# Side-chain replacements in a minibinder against TnpV

The surface this binder covered on TnpV, a protein from Bacillota, had two parts. One was a stretch of strands and loops near the N-terminus that exposed tyrosine, isoleucine and proline side chains. The other was a helical patch where methionine, leucine and isoleucine lay among charged residues.

Target sequence: MSEMTYRQAGDYQIPNLQLENEGEKPLGKYGRMRRAFLEQNNPMLLNDMILTESLFPHLWEIEETAKARVEFLMEQYLKDSPAPDKETQQMAWVQHMNSLKAQAEEVVMTELINS

Starting binder, with 66 residues and three helices: MTQRQEDLFSLLDPLYNLIKAMGLDELRREKARRFRAAIDAGDDARAFAVYESFYLEVMRRLRAAQ

Co-folded model of the target and the binder:
């Protein structure tokens, strides 16, 4: 068995361990944002989800729902505000797409990730 | 939240991994029930006390096994 290292937080310390068969599925940015929100704003709920083993299902559901919602909003926004021509106005196209995505993500942050 | 509470809650991931490595799922389930009951009652102080007692018991068993 490998020697364990310890992690300290104030007066508490605990061995660092990684479970051999439970590599984490990669979460996208929305799932990571949701976990960070829970850590900062609802640590009791986060702890409950870890203790009941429901955290990853929740984070994955948030990830998939957020991606779908952003995609839907982008589609609607582009209908209302079409992008400039990508071939001839590439920088303006990038700025336009980034601006719309920021608007879509602001909605998703409010409706889903930070709720 | 106090600094002591923040410190302890920051260790939840390694605490969870430790109880799985030590085979303490029944202890985890018992503490989870008590933790949920405290949250449902809106009793944050009891929720923290349950969580701290869980940490202390796991550490006590770890030291006894060494």
């Amino acid at each position: 068995m490998s020697e364990m290292t310890y992690r300290q937080a104030g007066d508490y310390q605990i061995p660092n361990l990684q479970l051999e068969n439970e590599g984490e599925k990669p979460l996208g940015k929305y799932g990571r944002m949701r976990r960070a929100f829970l850590e900062q704003n609802n640590p009791m709920l986060l702890n409950d989800m870890i203790l009941t083993e429901s955290l990853f299902p929740h984070l994955w559901e948030i990830e998939e729902t957020a991606k779908a919602r952003v995609e839907f909003l982008m589609e609607q926004y582009l209908k209302d505000s079409p992008a400039p021509d990508k071939e001839t106005q590439q920088m303006a196209w990038v700025q336009h797409m980034n601006s719309l995505k920021a608007q879509a993500e602001e909605v998703v942050m409010t409706e889903l990730i930070n709720s | 939240m106090t600094q002591r509470q923040e410190d302890l809650f920051s260790l939840l991931d390694p605490l969870y991994n430790l109880i799985k490595a030590m085979g303490l799922d029944e202890l985890r389930r018992e503490k989870a029930r008590r933790f949920r009951a405290a949250i449902d009652a809106g009793d944050d102080a009891r929720a923290f006390a349950v969580y701290e007692s869980f940490y202390l018991e796991v550490m006590r068993r770890l030291r006894a096994a060494q």

Every structure and effect described here came from a prediction of the interface, not from measurement. Each candidate was compared with its parent, the best design up to that point. All replacements were in the binder, and target residues are labelled as such.

## R28D

Predicted affinity fell sharply after R28D. In the parent, R28 on helix 2 formed a salt bridge with target E53 and a hydrogen bond to the backbone of target L51. The candidate could not be placed reliably, but aspartate probably forfeited both interactions and added negative charge where binder D25 already lay near target E53.

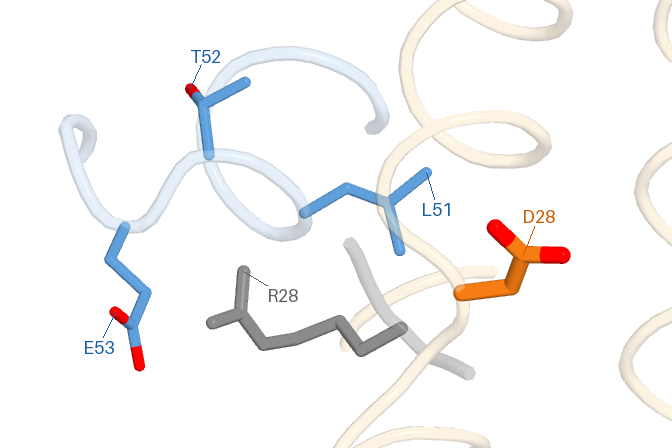
R28D overlaid on the parent's pose near target L51, T52 and E53, with the old side chain gray, the new one orange and target residues blue. In every panel, a dashed line is a polar contact in that particular model; the text follows the consensus of the predictions, so the two can differ.

## P14I/E52F

The P14I/E52F candidate was predicted to bind far more weakly than the parent. P14 on helix 1 had rested against target R7 and I14, while E52 on helix 3 had hydrogen-bonded to target Y12. With no dependable model of the new complex, neither replacement could be singled out.

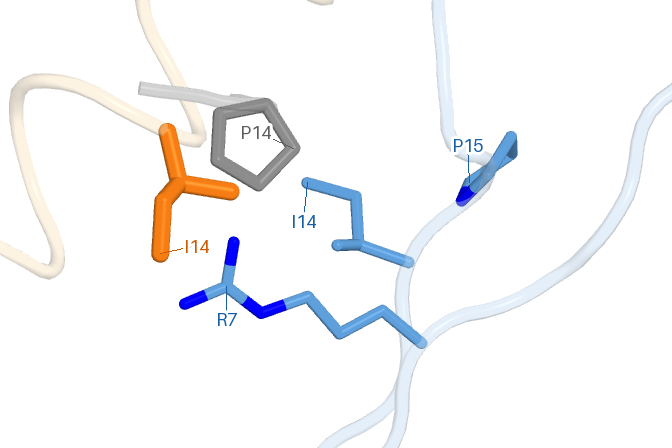
P14I overlaid on the parent's pose beside target R7, I14 and P15.

## F54L

Relative to the parent, F54L made the modelled interaction much weaker. F54 on helix 3 had packed against target L51. The smaller leucine may have filled that space less well, although the candidate's position was too uncertain to tell.

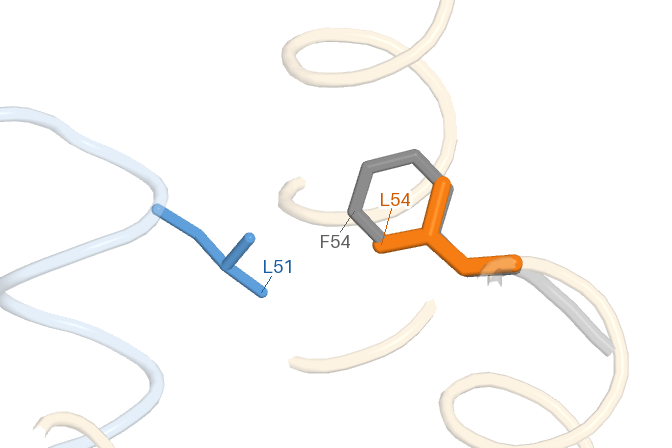
F54L overlaid on the parent's pose beside target L51.

## E6R

Computed affinity rose with E6R, and this candidate became the parent. E6 on helix 1 had made no lasting target contact, and arginine only grazed target Q40, so direct contacts explained little. Reversing the charge may have suited a target patch that included the acidic E39.

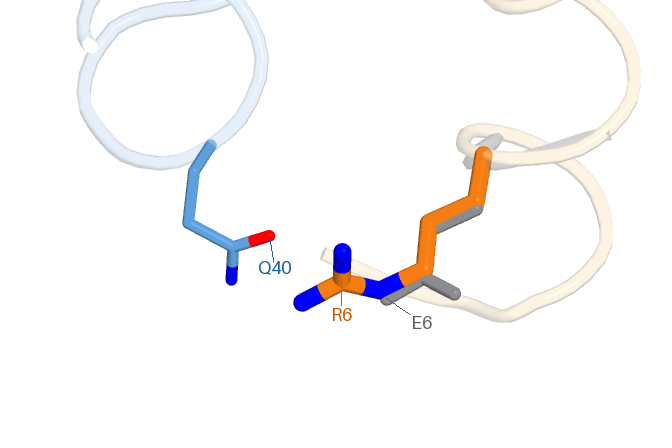
E6R near target Q40.

## Y16L

The Y16L candidate was expected to bind far more weakly than its parent. Y16 on helix 1 had lain against target I50 and hydrogen-bonded to target E53. Leucine kept only the contact with target I50, and binder K20 also lost its salt bridge to target E53. This boundary between nonpolar and charged surface seemed to suit a ring tipped with a hydroxyl.

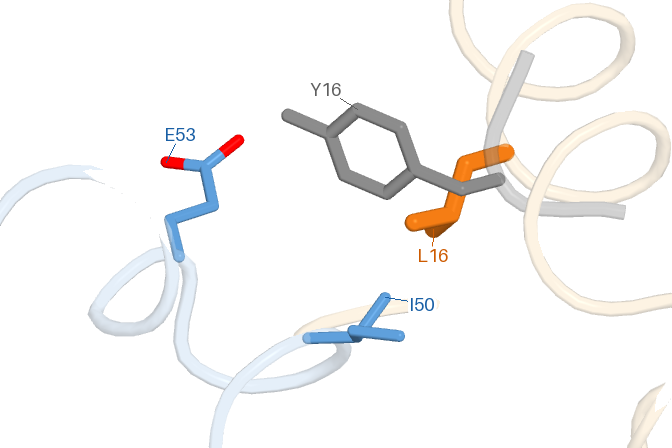
Y16L beside target I50 and E53.

## F54L on the E6R background

Against the parent carrying E6R, F54L strengthened the predicted interaction and was kept. Leucine touched target L51 just as phenylalanine had, so the contacts did not explain the gain. The same replacement had fared very badly in the starting design, which suggested that its effect depended on the surrounding sequence.

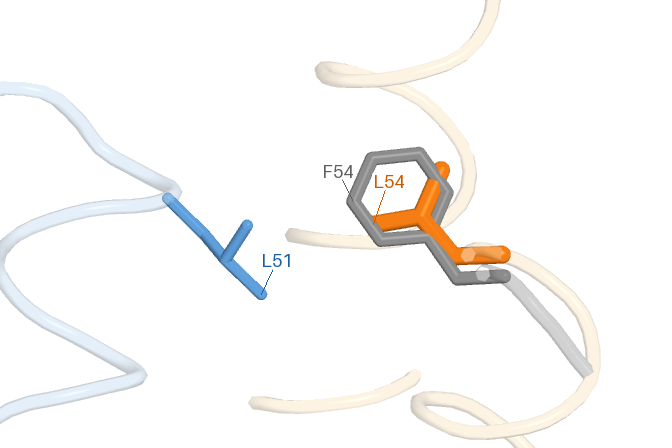
F54L beside target L51.

## D44H

Predicted affinity held about level after D44H, which was not carried forward. Both side chains at this helix 3 position leaned on target M44, a contact that apparently needed no negative charge. Binder R4 lost its salt bridge to target D11 without evident cost.

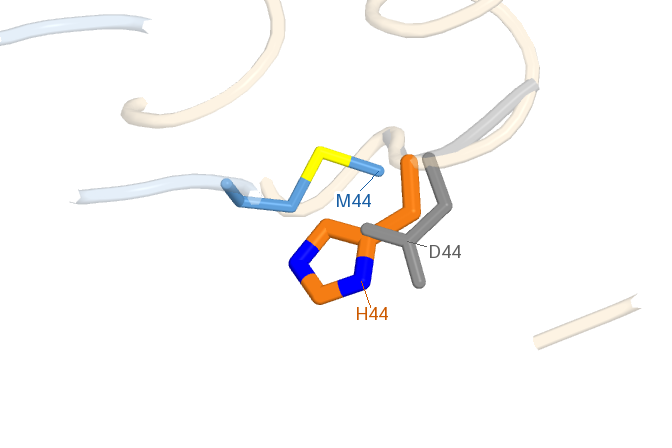
D44H beside target M44.

## D7S/N17I

The D7S/N17I candidate and the parent were modelled as binding about equally, so the parent stayed. On helix 1, S7 kept contact with target A9 but lost target G10. I17 still touched target L17 and L19, though it gave up asparagine's hydrogen bond to the backbone of target L17. Nonpolar packing may have made up the difference.

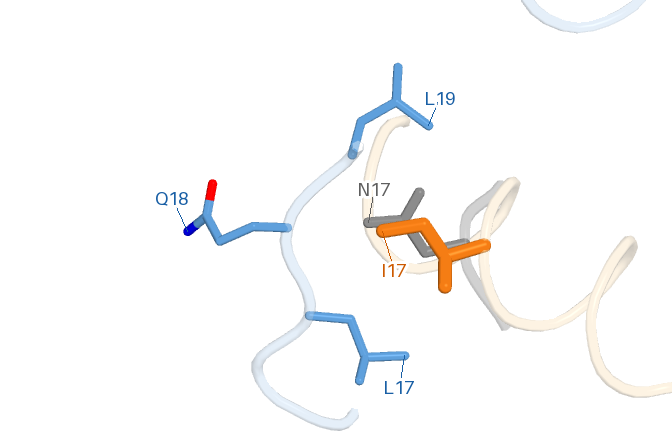
N17I beside target L17, Q18 and L19.

## L11Y/F48H

Compared with the parent, L11Y/F48H weakened the computed interaction. L11 on helix 1 had nestled among target R7, A9, Y12 and I14, whereas tyrosine reached only R7 and I14 of that group. Binder L15 and L18 also came away from target I14. The larger ring may have pushed the helix off the strands, but F48H removed a faint contact between helix 3 and target Y12 and could have contributed.

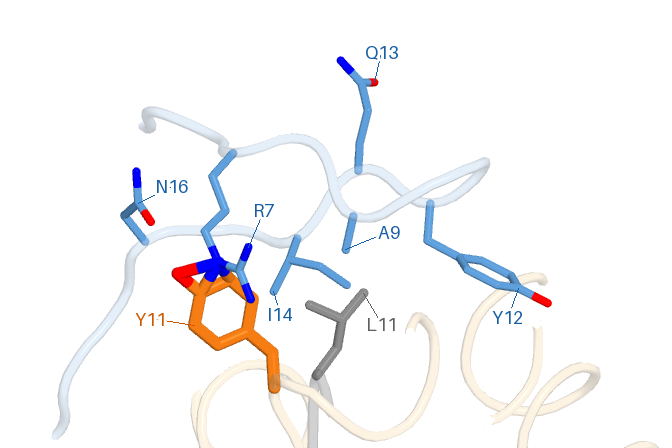
L11Y among target R7, A9, Y12 and I14.

## D7V

Modelled affinity decreased with D7V. Like serine earlier, valine kept target A9 and lost target G10, so that loss alone was an unlikely cause. Here binder L11 also parted from target R7, and binder L18 from target I14. Valine branches at its beta carbon and suits helices relatively poorly, so it may have shifted helix 1.

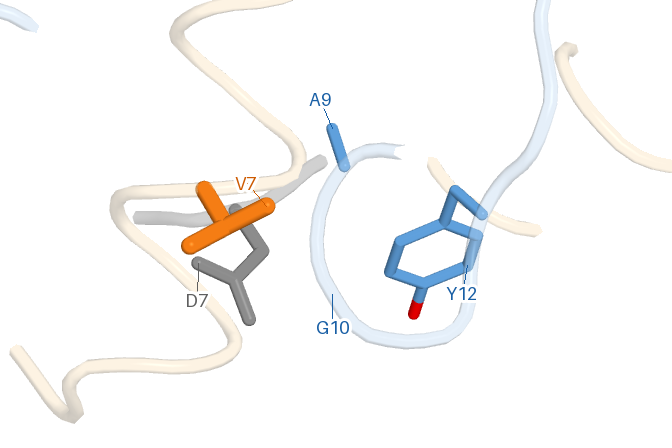
D7V beside target A9, G10 and Y12.

## Y16D/R28N

The Y16D/R28N candidate was predicted to bind much more weakly than the parent, with no reliable docked arrangement. Both original residues had engaged target E53. Shortening them and placing an acid near that glutamate probably dismantled the polar network, consistent with the earlier single replacements at these positions.

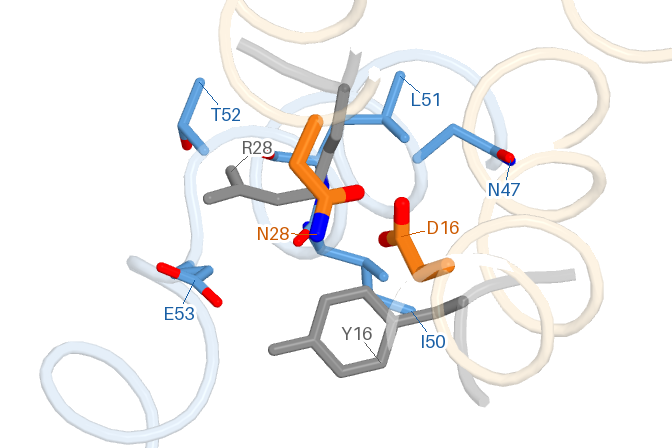
Y16D and R28N overlaid on the parent's pose near target I50, L51 and E53.

## L12W/P14I

Relative to the parent, L12W/P14I made the predicted interaction far weaker. L12 on helix 1 had fitted against target L46, N47 and I50, and P14 against target R7 and I14. No trustworthy complex emerged. Tryptophan may have been too bulky, but P14I had now appeared in two poorly ranked pairs and was also a suspect.

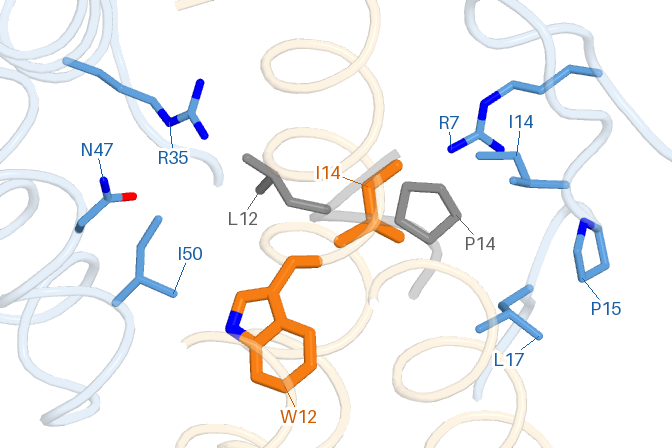
L12W and P14I near target R7, I14, N47 and I50.

## L12K/L62W

Predicted affinity increased with L12K/L62W, and both replacements were carried forward. K12 preserved leucine's contacts with target L46, N47 and I50 and added a salt bridge to target E39, a good match for a hydrocarbon chain ending in a positive charge.

On helix 3, L62 had touched only target P15. Tryptophan kept that contact, reached target M4 and hydrogen-bonded to target Y6. Either replacement, or both, could have supplied the gain.

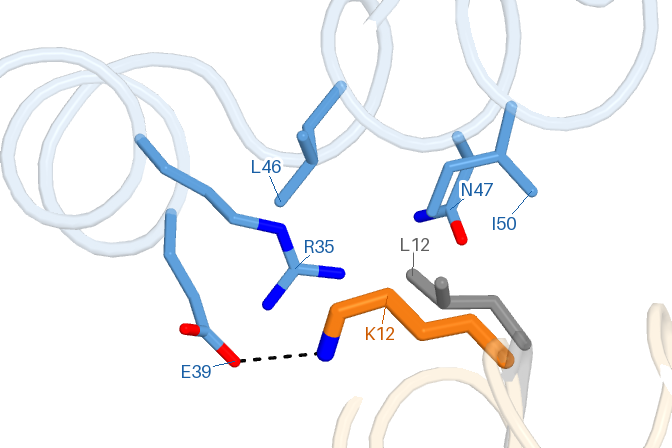
L12K among target R35, E39, L46, N47 and I50.

## E52T

The E52T candidate was computed to bind about as well as the new parent and was not adopted. Threonine lost glutamate's packing and hydrogen bond with target Y12. That bond may have been worth little because water could substitute for it.

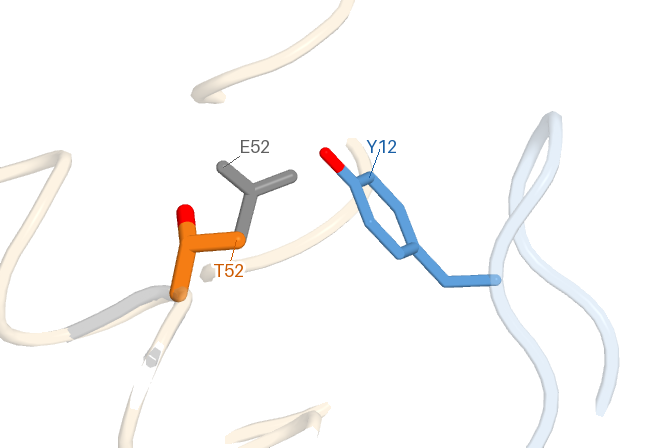
E52T near target Y12.

## P14Q

P14Q left the modelled interaction about as strong as before, and the parent was retained. Glutamine met target R7 and I14 as proline had, so the proline ring appeared unnecessary for covering this spot.

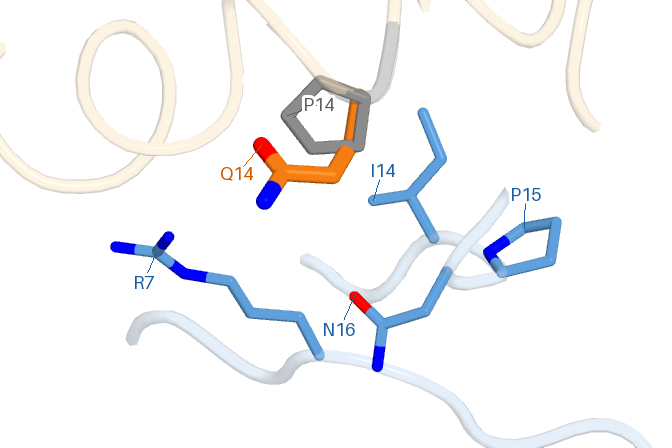
P14Q beside target R7, I14, P15 and N16.

## L15F

Expected affinity was roughly maintained after L15F, which was not kept. Either side chain on helix 1 rested on target I14. Binder M59 and R63 gained contacts with target Q13, while binder Y55 stopped packing there and binder N17 lost target L17. These shifts may have cancelled out.

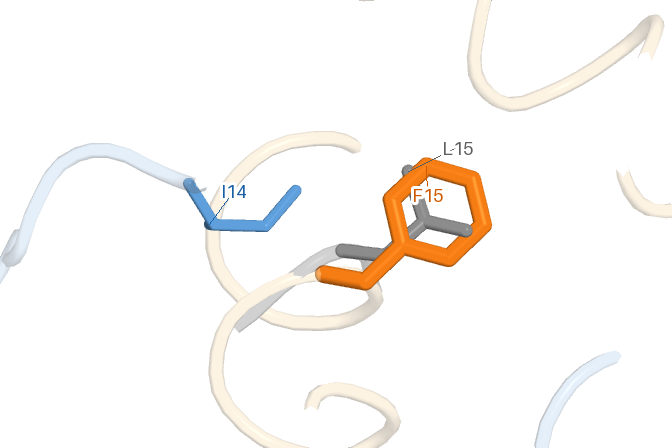
L15F beside target I14.

## N17D

The N17D candidate was predicted to bind much like the parent, which stayed in place. Aspartate kept contact with target L19 but lost target L17, including the backbone hydrogen bond. As with D7S/N17I, that bond seemed dispensable.

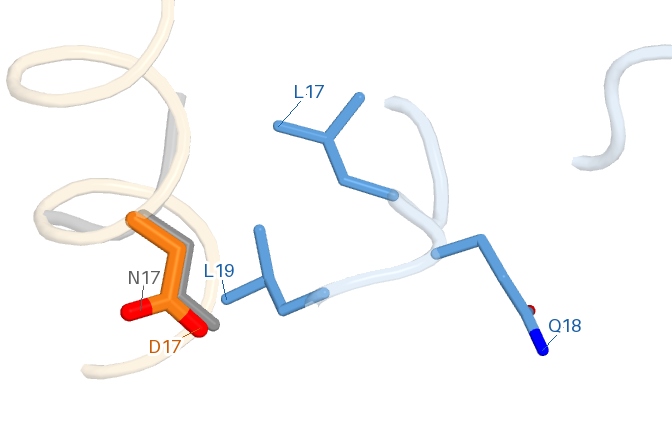
N17D beside target L17, Q18 and L19.

## E6R/L12K/F54L/L62W

The best design overall carried these four replacements and was predicted to bind far more tightly than the start.

Final sequence: MTQRQRDLFSLKDPLYNLIKAMGLDELRREKARRFRAAIDAGDDARAFAVYESLYLEVMRRWRAAQ

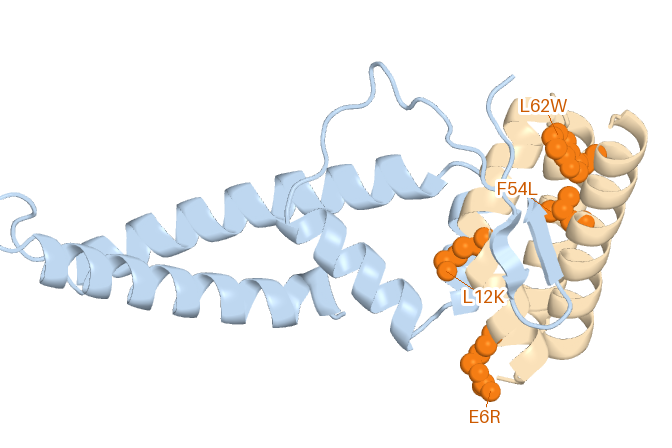
The final complex, with the target pale blue, the binder pale orange and the side chains of E6R/L12K/F54L/L62W as orange spheres.

On the target's helical patch, the predictions favored binder Y16 and R28, which combined packing against target I50 and L51 with polar bonds to target E53. Every candidate that shortened either fared far worse, so smaller or acidic side chains there were the clearest thing to avoid. Arginine was preferred over glutamate at binder position 6, and leucine at 54 helped only once that arginine was present.

Along the target's strands, the favored designs kept binder L11 and L18 against target I14. A lysine at binder position 12 reaching target E39 and a tryptophan at 62 reaching target M4 and Y6 were favored as a pair. Binder positions 14, 15, 17, 44 and 52 each tolerated at least one alternative. The predictions argued against valine at binder position 7 and, less certainly because they were tried only in pairs, against large aromatic rings at 11 or 12 and isoleucine at 14.